# Mutating a nanobody against a Clostridium BMC domain protein

The target is a BMC domain-containing protein from Clostridium.

Target sequence: MNKSIGIIETLGYTAALIAADMMLKMAYVDIVKIETIGSGLVSTIIEGDIESVKVALEVGAEAARSSGELIGIHSIAKPLLDLKHEVL

Starting nanobody, numbered sequentially along the chain: QVQLQESGGGSVQAGGSLKLSCAASGRTFNINSMGWFRQAPGQDREFVATIYWDGSTYYADSVKGRFTISRDNAKNTGYLQMNSLKPEDTAVYYCAAMLIDWDDDISITRYWGQGTQVTVSS

Co-folded model of the target and the binder:
């Protein structure tokens, strides 16, 4: 099943967990991974249909801002083609 | 492997401008975002700005309105235009690239440049 992807990046694991909790409560998305990168940077990957992903990222970003530092959010619509062949 | 090389750092008086460049080489086709972080002596690395492949940009509050991030996809190069520089902007600036691997599992890999010094004098 092809699903759209959302990425939310925060400083601090606590902000990432709070954002993930809010996203799961407020939208039909799954957490694919929560990856910590040194210096406190945490990337959280979600999947779902594109509208659910966008809703999740909005509520997650709000939760992250209120509890820590939000670096950014980004969504990628479900790939219809193999993306590694289309990147220049 | 992706290699990142920063350039454009240097010394400038408060109120001045600098433009940093980050050239990416190697297997660059998966770069989803390029960003800038900075680290002053005795402090943790802090987020400055990021630009995603779809053109979306995000800035730290401390630089919003003064810094502009951009990129040239044909050259695999990101840029940070820094205007109205303040002594508080003095730091080593690091370029970072985030790659998404779509193979078996979705995973994120981040590469860092070696850093370029920016010094802003009063």

All structures and outcomes here are computational predictions, not measurements.

## The CDR2 and CDR3 loops

Problem 1. Each step mutates the template, the best nanobody so far. In CDR2, Y52 hydrogen-bonds to target E9 and rests against H74. Is Y52→L predicted to bind more tightly or more loosely?

Solution. More loosely, so the template stands. The variant cannot be placed reliably, but leucine has neither hydroxyl nor ring, and losing them is a plausible cost.

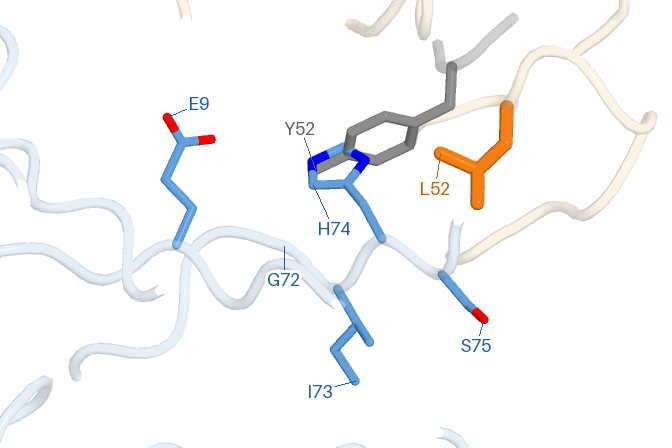
Y52→L beside target E9, G72 and H74, with the old side chain gray, the new one orange and the target blue. Dashes in these pictures mark polar contacts in a single prediction; some don't hold up in repeat predictions, and the text doesn't count them.

Problem 2. S107 in CDR3 has no consistent contact with the target. Would you tag S107→T as better, worse or a tie?

Solution. A predicted tie, and serine stays. The variant's position is uncertain, leaving no sign that the extra methyl group finds a partner.

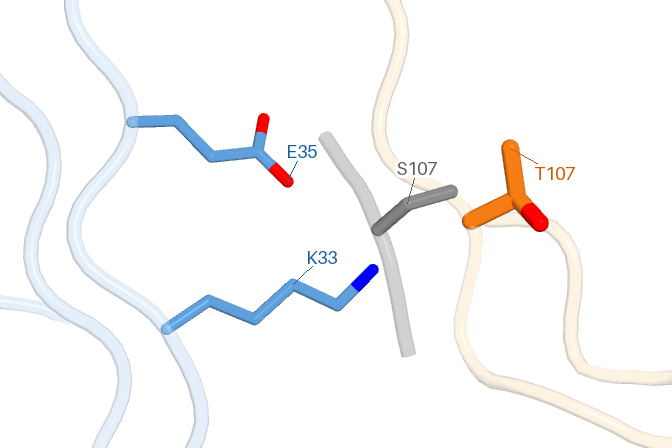
S107→T, overlaid on the template's pose, near target K33 and E35.

Problem 3. Also in CDR3, I100 grazes target I76, and R110 leans on target I37. Would I100→F + R110→L improve the binder?

Solution. Probably not; it looks worse and is set aside. No dependable binding geometry emerges, and we cannot separate the effect of the bulkier ring from that of the lost arginine.

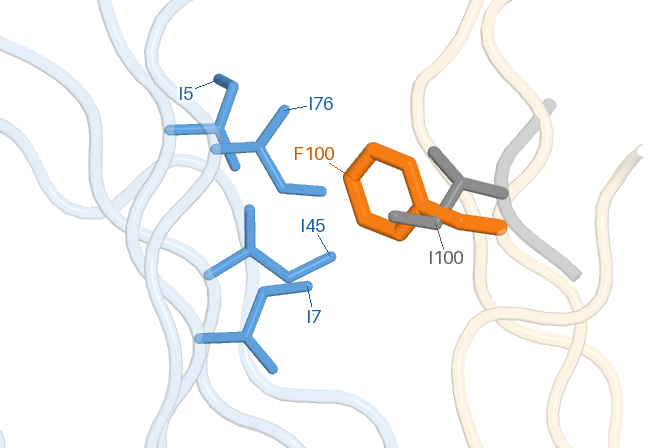
I100→F near target I5, I7, I45 and I76.

Problem 4. Y58 in CDR2 lies against target G72 and I73 and hydrogen-bonds to the I73 backbone. Which should bind more strongly, Y58→S or the template?

Solution. Neither; they look equivalent in the prediction, and the template is kept. The variant's placement is unresolved, but the tie suggests that this tyrosine contributes less than its contacts imply.

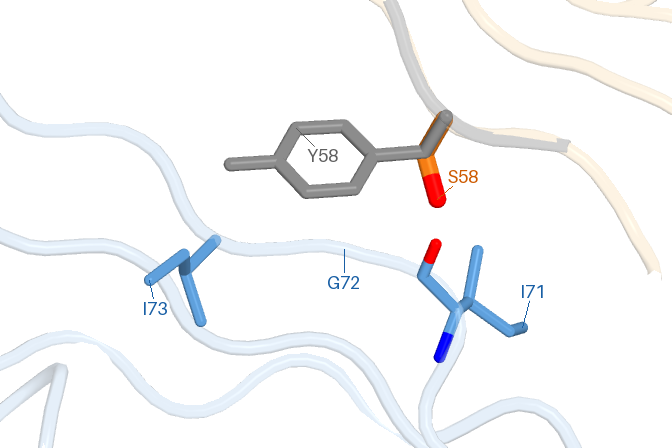
Y58→S, overlaid on the template's pose, beside target I71, G72 and I73.

## CDR1 and the target's strands

Problem 5. N32 in CDR1 only brushes target I7, H74 and I76, while T57 in CDR2 has no stable partner. Is N32→D + T57→A a tighter or a looser binder?

Solution. Tighter, by prediction, and it becomes the template. D32 sits against target H74 and hydrogen-bonds to it, while binder A57 still makes no steady contact. A carboxylate is a good acceptor for a histidine NH, which may explain the gain, although neither mutation is tested alone.

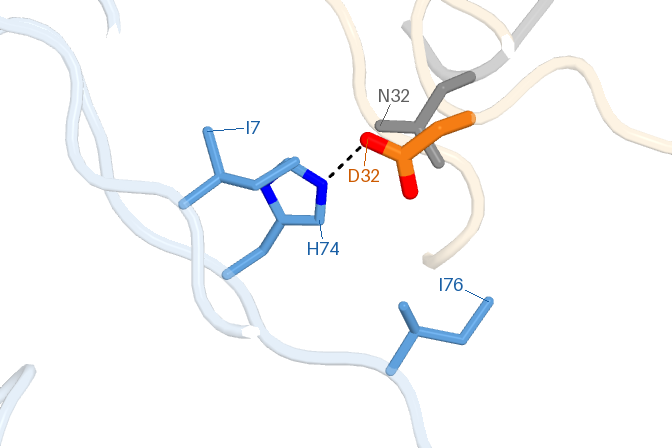
N32→D beside target I7, H74 and I76.

Problem 6. F29 in CDR1 skims target L83; in CDR3, M98 meets target I7 and I106 meets target I5. Is F29→T + M98→W + I106→L better, worse or a tie?

Solution. Far worse in the prediction, so it is dropped. There is no trustworthy pose to inspect. Tryptophan may crowd the target's strands, or leucine may fit differently, but any of the three mutations could be responsible.

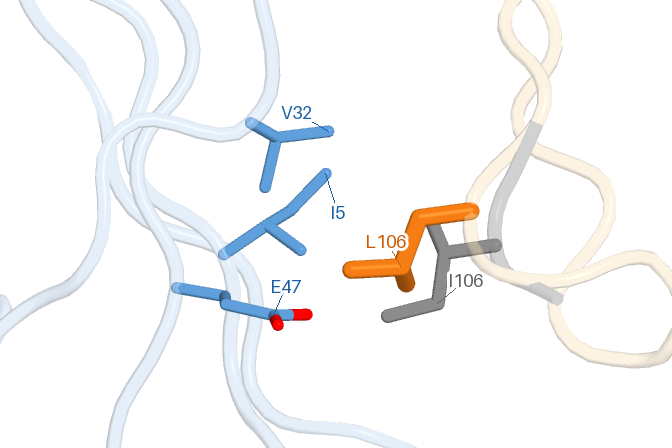
I106→L near target I5, V32 and E47.

Problem 7. Binder F29 still skims target L83. In CDR3, I108 touches target I45 and makes a backbone hydrogen bond to K33. Binder R110 now forms a salt bridge with target E9, hydrogen-bonds to S43 and leans on I37. Would F29→S + I108→L + R110→A help?

Solution. Probably, yes, and all three are carried forward. The pose shifts. L108 reaches both target I7 and I45, with its backbone bonded to E35; S29 grazes target L88, and A110 grazes target I37. Binder W53 gains target L80, and M98 gains target I37. In the framework, F37 trades target I37 and L41 for S39, while R45 loses its backbone bond to that serine. The new hydrophobic packing may outweigh the lost salt bridge, though the credit belongs to the set.

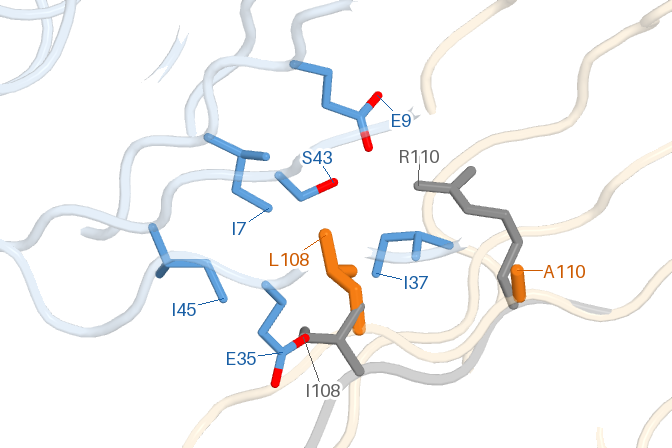
I108→L + R110→A near target I7, E9, I37 and I45, with the earlier binder overlaid on the variant's pose.

## Around binder position 108

Problem 8. N30 in CDR1 rests on target L88. Binder L108 contacts target I7 and I45 and bonds through its backbone to E35. Which should bind more strongly, N30→Y + L108→E or the template?

Solution. The template, by a wide predicted margin, so it stays. Y30 lies against target K84, and binder F37 loses target S39. E108 keeps the backbone bond and adds a hydrogen bond to target S43, but it leaves both isoleucines and sits near target E9. Lost packing and repulsion between the carboxylates are likely costs, with Y30's share unknown.

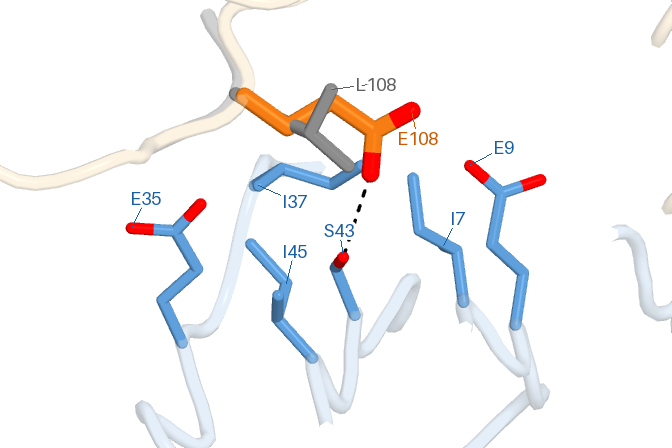
L108→E among target I7, E9, E35, S43 and I45.

Problem 9. Take the same leucine, seated on target I7 and I45. Is L108→K alone tighter or looser than the template?

Solution. Looser, as modelled, so leucine remains. K108 forms a salt bridge with target E9 and retains the backbone bond to E35, while binder W102 gains target H85. Yet the isoleucine contacts disappear again. Even a complementary charge seems unable to repay that loss, perhaps because charged groups must shed water to pair.

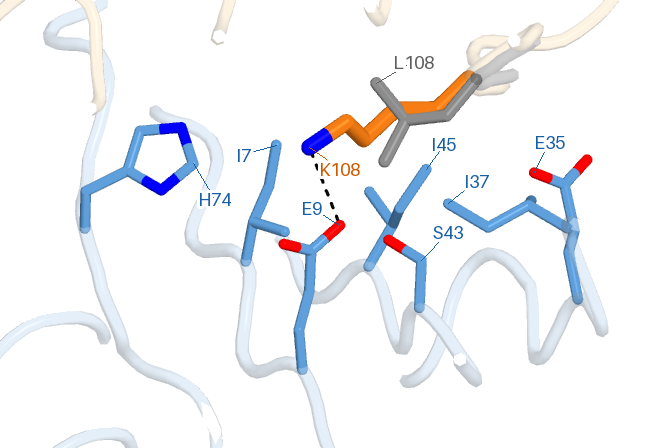
L108→K among target I7, E9, E35 and I45.

Problem 10. Binder Y52 hydrogen-bonds to target E9 and fits against E9, G72 and H74, while L108 holds target I7 and I45. How would you tag Y52→H + L108→V: better, worse or tie?

Solution. Worse, with a large predicted drop, and neither is kept. H52 touches and bonds to target H74 but misses E9; V108 contacts target I37 and S43 instead of I7 and I45. Binder W53 loses target I76 and L80. New contacts elsewhere, including a salt bridge from binder D105 to target K33, do not compensate. Both replacements may be too short to reach the original partners.

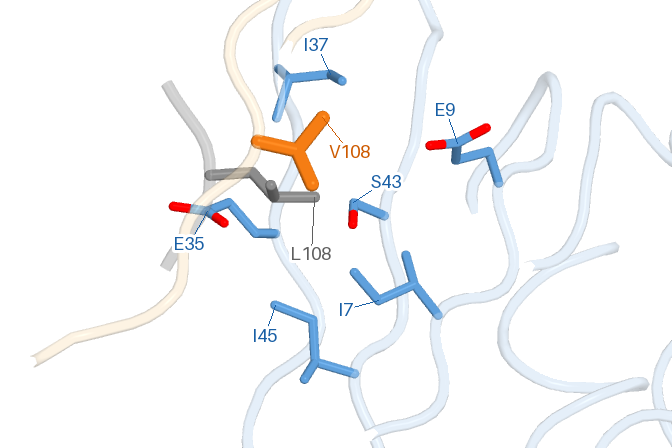
L108→V among target I7, I37, S43 and I45.

## The binder's aromatic side chains

Problem 11. W53 in CDR2 covers target I76 and L80, and W102 in CDR3 lies along target L81, K84 and L88. Would W53→Q + W102→Y make a better binder?

Solution. Probably not; it looks unchanged, and the template keeps both tryptophans. Q53 only brushes target I76, while Y102 settles on target L83. The contacts do not explain why so much packing can go at no apparent cost.

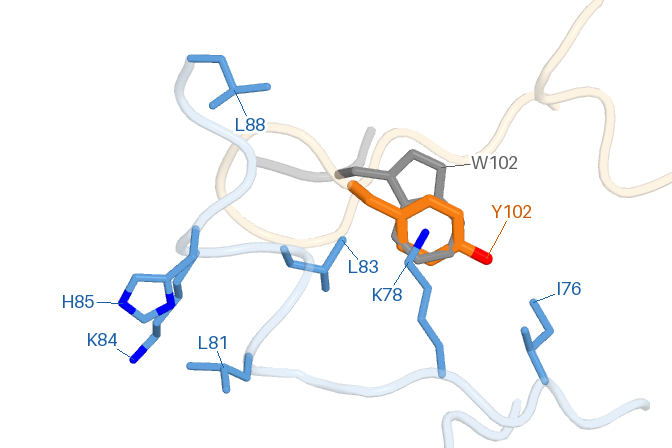
W102→Y near target L81, L83, K84 and L88.

Problem 12. Binder D32 bonds to target H74, Y52 bonds to target E9, and M98 nestles against target I37 and L41. Rank D32→G + Y52→H + M98→L against the template: which is stronger?

Solution. The template is predicted to be far stronger and is retained. The variant has no reliable pose. Altering two hydrogen-bonding side chains together may undermine the site around target H74. Both variants carrying H52 fare badly, but neither isolates it.

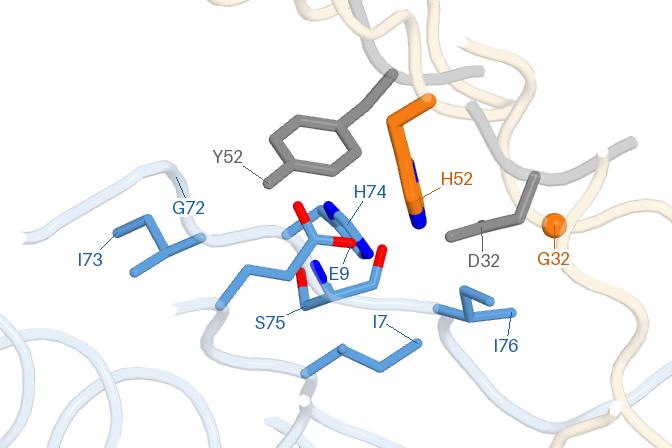
Y52→H + D32→G near target I7, E9, H74 and I76.

Problem 13. Binder Y58 now lies over target I71 and G72, still hydrogen-bonded to the I73 backbone. Does Y58→G tighten or loosen binding?

Solution. It tightens predicted binding and joins the template. G58 itself scarcely reaches target I71. However, framework F37 and F47 both gain target L41, and W53 gains a hydrogen bond to the target's S75 backbone. Binder M98 and I106 lose target L41 and I45, respectively. Since serine only tied on an earlier template, removing the ring may not be the whole story: glycine's flexibility or the intervening mutations may help its neighbors settle.

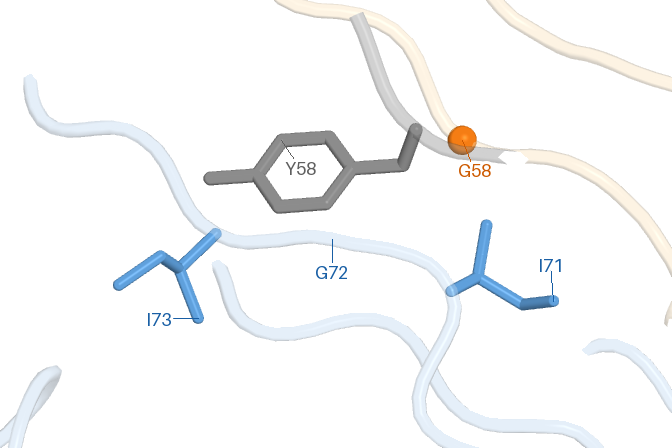
Y58→G beside target I71, G72 and I73.

## Target H74 and the C-terminal stretch

Problem 14. Binder D32 touches and hydrogen-bonds to target H74, and A57 lightly contacts target I71. Is D32→E + A57→F better, worse or a tie?

Solution. Much worse, as computed, so the template holds. E32 loses target H74 and merely grazes I76, while F57 still hardly meets target I71. Binder W53 loses its bond to target S75, and W102 exchanges target H85 for I5. With the charge conserved, side-chain length at position 32 may matter, although F57 could also contribute.

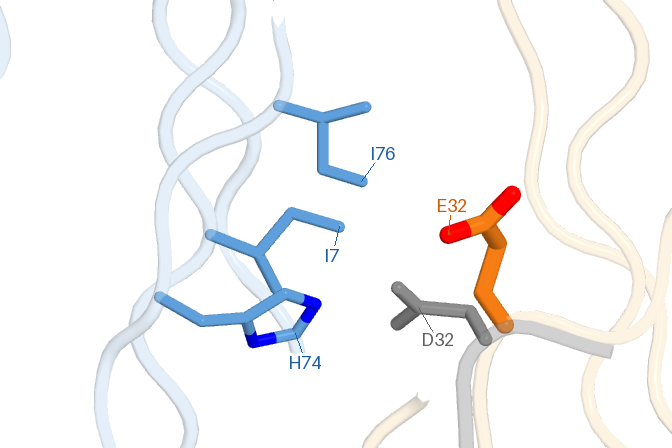
D32→E beside target I7, H74 and I76.

Problem 15. Binder N30 rests on target L88, and W102 spans the target's helical residues L81, K84 and H85. Would N30→F + W102→L be an improvement?

Solution. Probably not; it looks far worse and is discarded. No convincing complex is predicted. Tyrosine at 102 was tolerated in another pair, so the helix may prefer a broad aromatic face, but the new ring at 30 could equally be at fault.

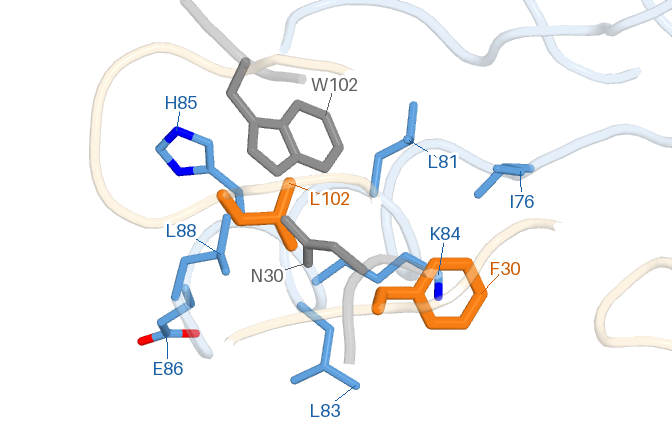
W102→L + N30→F, overlaid on the template's pose, near target L81, K84, H85 and L88.

Problem 16. Binder N30 meets target L88, Y52 bonds to target E9 while touching G72 and H74, and G58 skims target I71. Which should bind more strongly, N30→D + Y52→R + G58→V or the template?

Solution. The template, by a large computed margin, and it carries on. The variant's geometry is too uncertain to read. Arginine could in principle pair with target E9, but it may not replace the ring's fit, and valine restricts a backbone that glycine leaves free. No single cause is established.

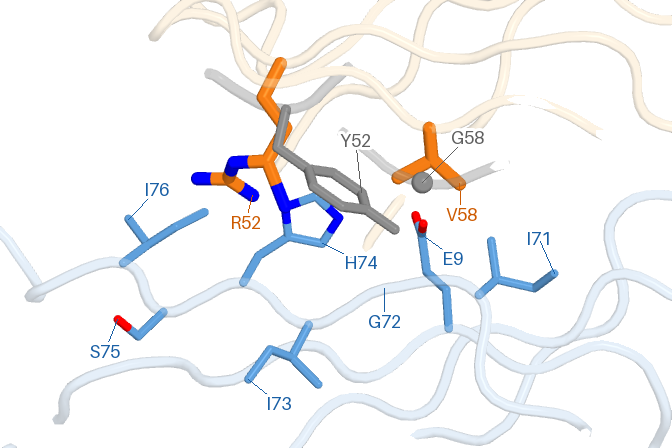
Y52→R + G58→V near target E9, I71, G72 and H74.

Problem 17. D54 in CDR2 makes only glancing contact with target H74. Is D54→R a tighter or a looser binder?

Solution. Far looser, by prediction, so aspartate stays. R54 just reaches target L80, while neighboring binder W53 loses both its contact with target I76 and its bond to the S75 backbone. The long, positive side chain probably unsettles the tryptophan, showing how a lightly engaged position can matter through its neighbor.

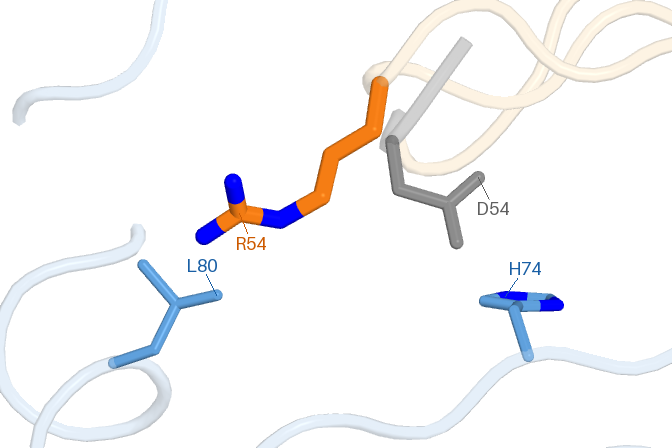
D54→R near target H74 and L80.

## The whole interface

The best design comes from step 13 and carries F29→S + N32→D + T57→A + Y58→G + I108→L + R110→A. It is predicted to bind far better than the starting nanobody, and its interface is modelled with confidence.

Final sequence: QVQLQESGGGSVQAGGSLKLSCAASGRTSNIDSMGWFRQAPGQDREFVATIYWDGSAGYADSVKGRFTISRDNAKNTGYLQMNSLKPEDTAVYYCAAMLIDWDDDISLTAYWGQGTQVTVSS

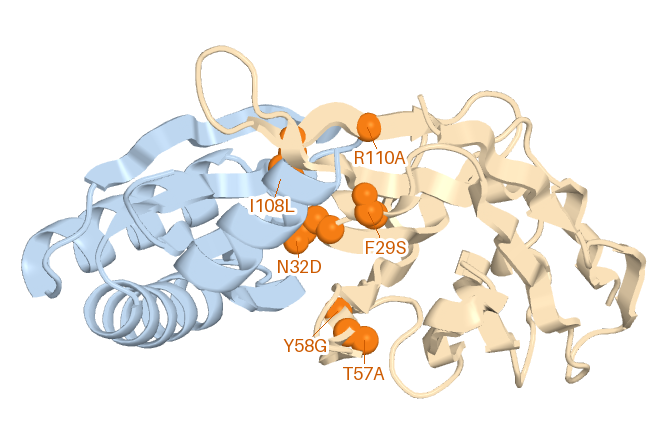
The final complex, with the target pale blue, the binder pale orange and the side chains that differ from the start as orange spheres.

What does this target want from a binder? The predictions favor well-placed hydrogen bonds surrounded by hydrophobic packing. The polar center pairs binder Y52 with target E9 and a short aspartate at binder 32 with target H74. Every variant that replaces Y52 or D32 fares worse, though only Y52→L is tested alone. At binder 108, the predictions favor leucine against target I7 and I45, even over a lysine that pairs with E9.

Around this center, framework F37 and F47 cover target L41, M98 meets target I37, and I106 meets target I5. Binder W53 lies on target H74, I76 and L80, and W102 lies along the target's helix, although replacing these two with glutamine and tyrosine gives a tie. Small residues suit the remaining mutated positions: glycine at 58 helps as a single mutation, while S29, A57 and A110 are supported only in combinations.

The predictions argue against a charge at binder 108, arginine at 54, and giving up the tyrosine at 52. They favor judging each mutation by its effect on neighboring contacts as well as its own.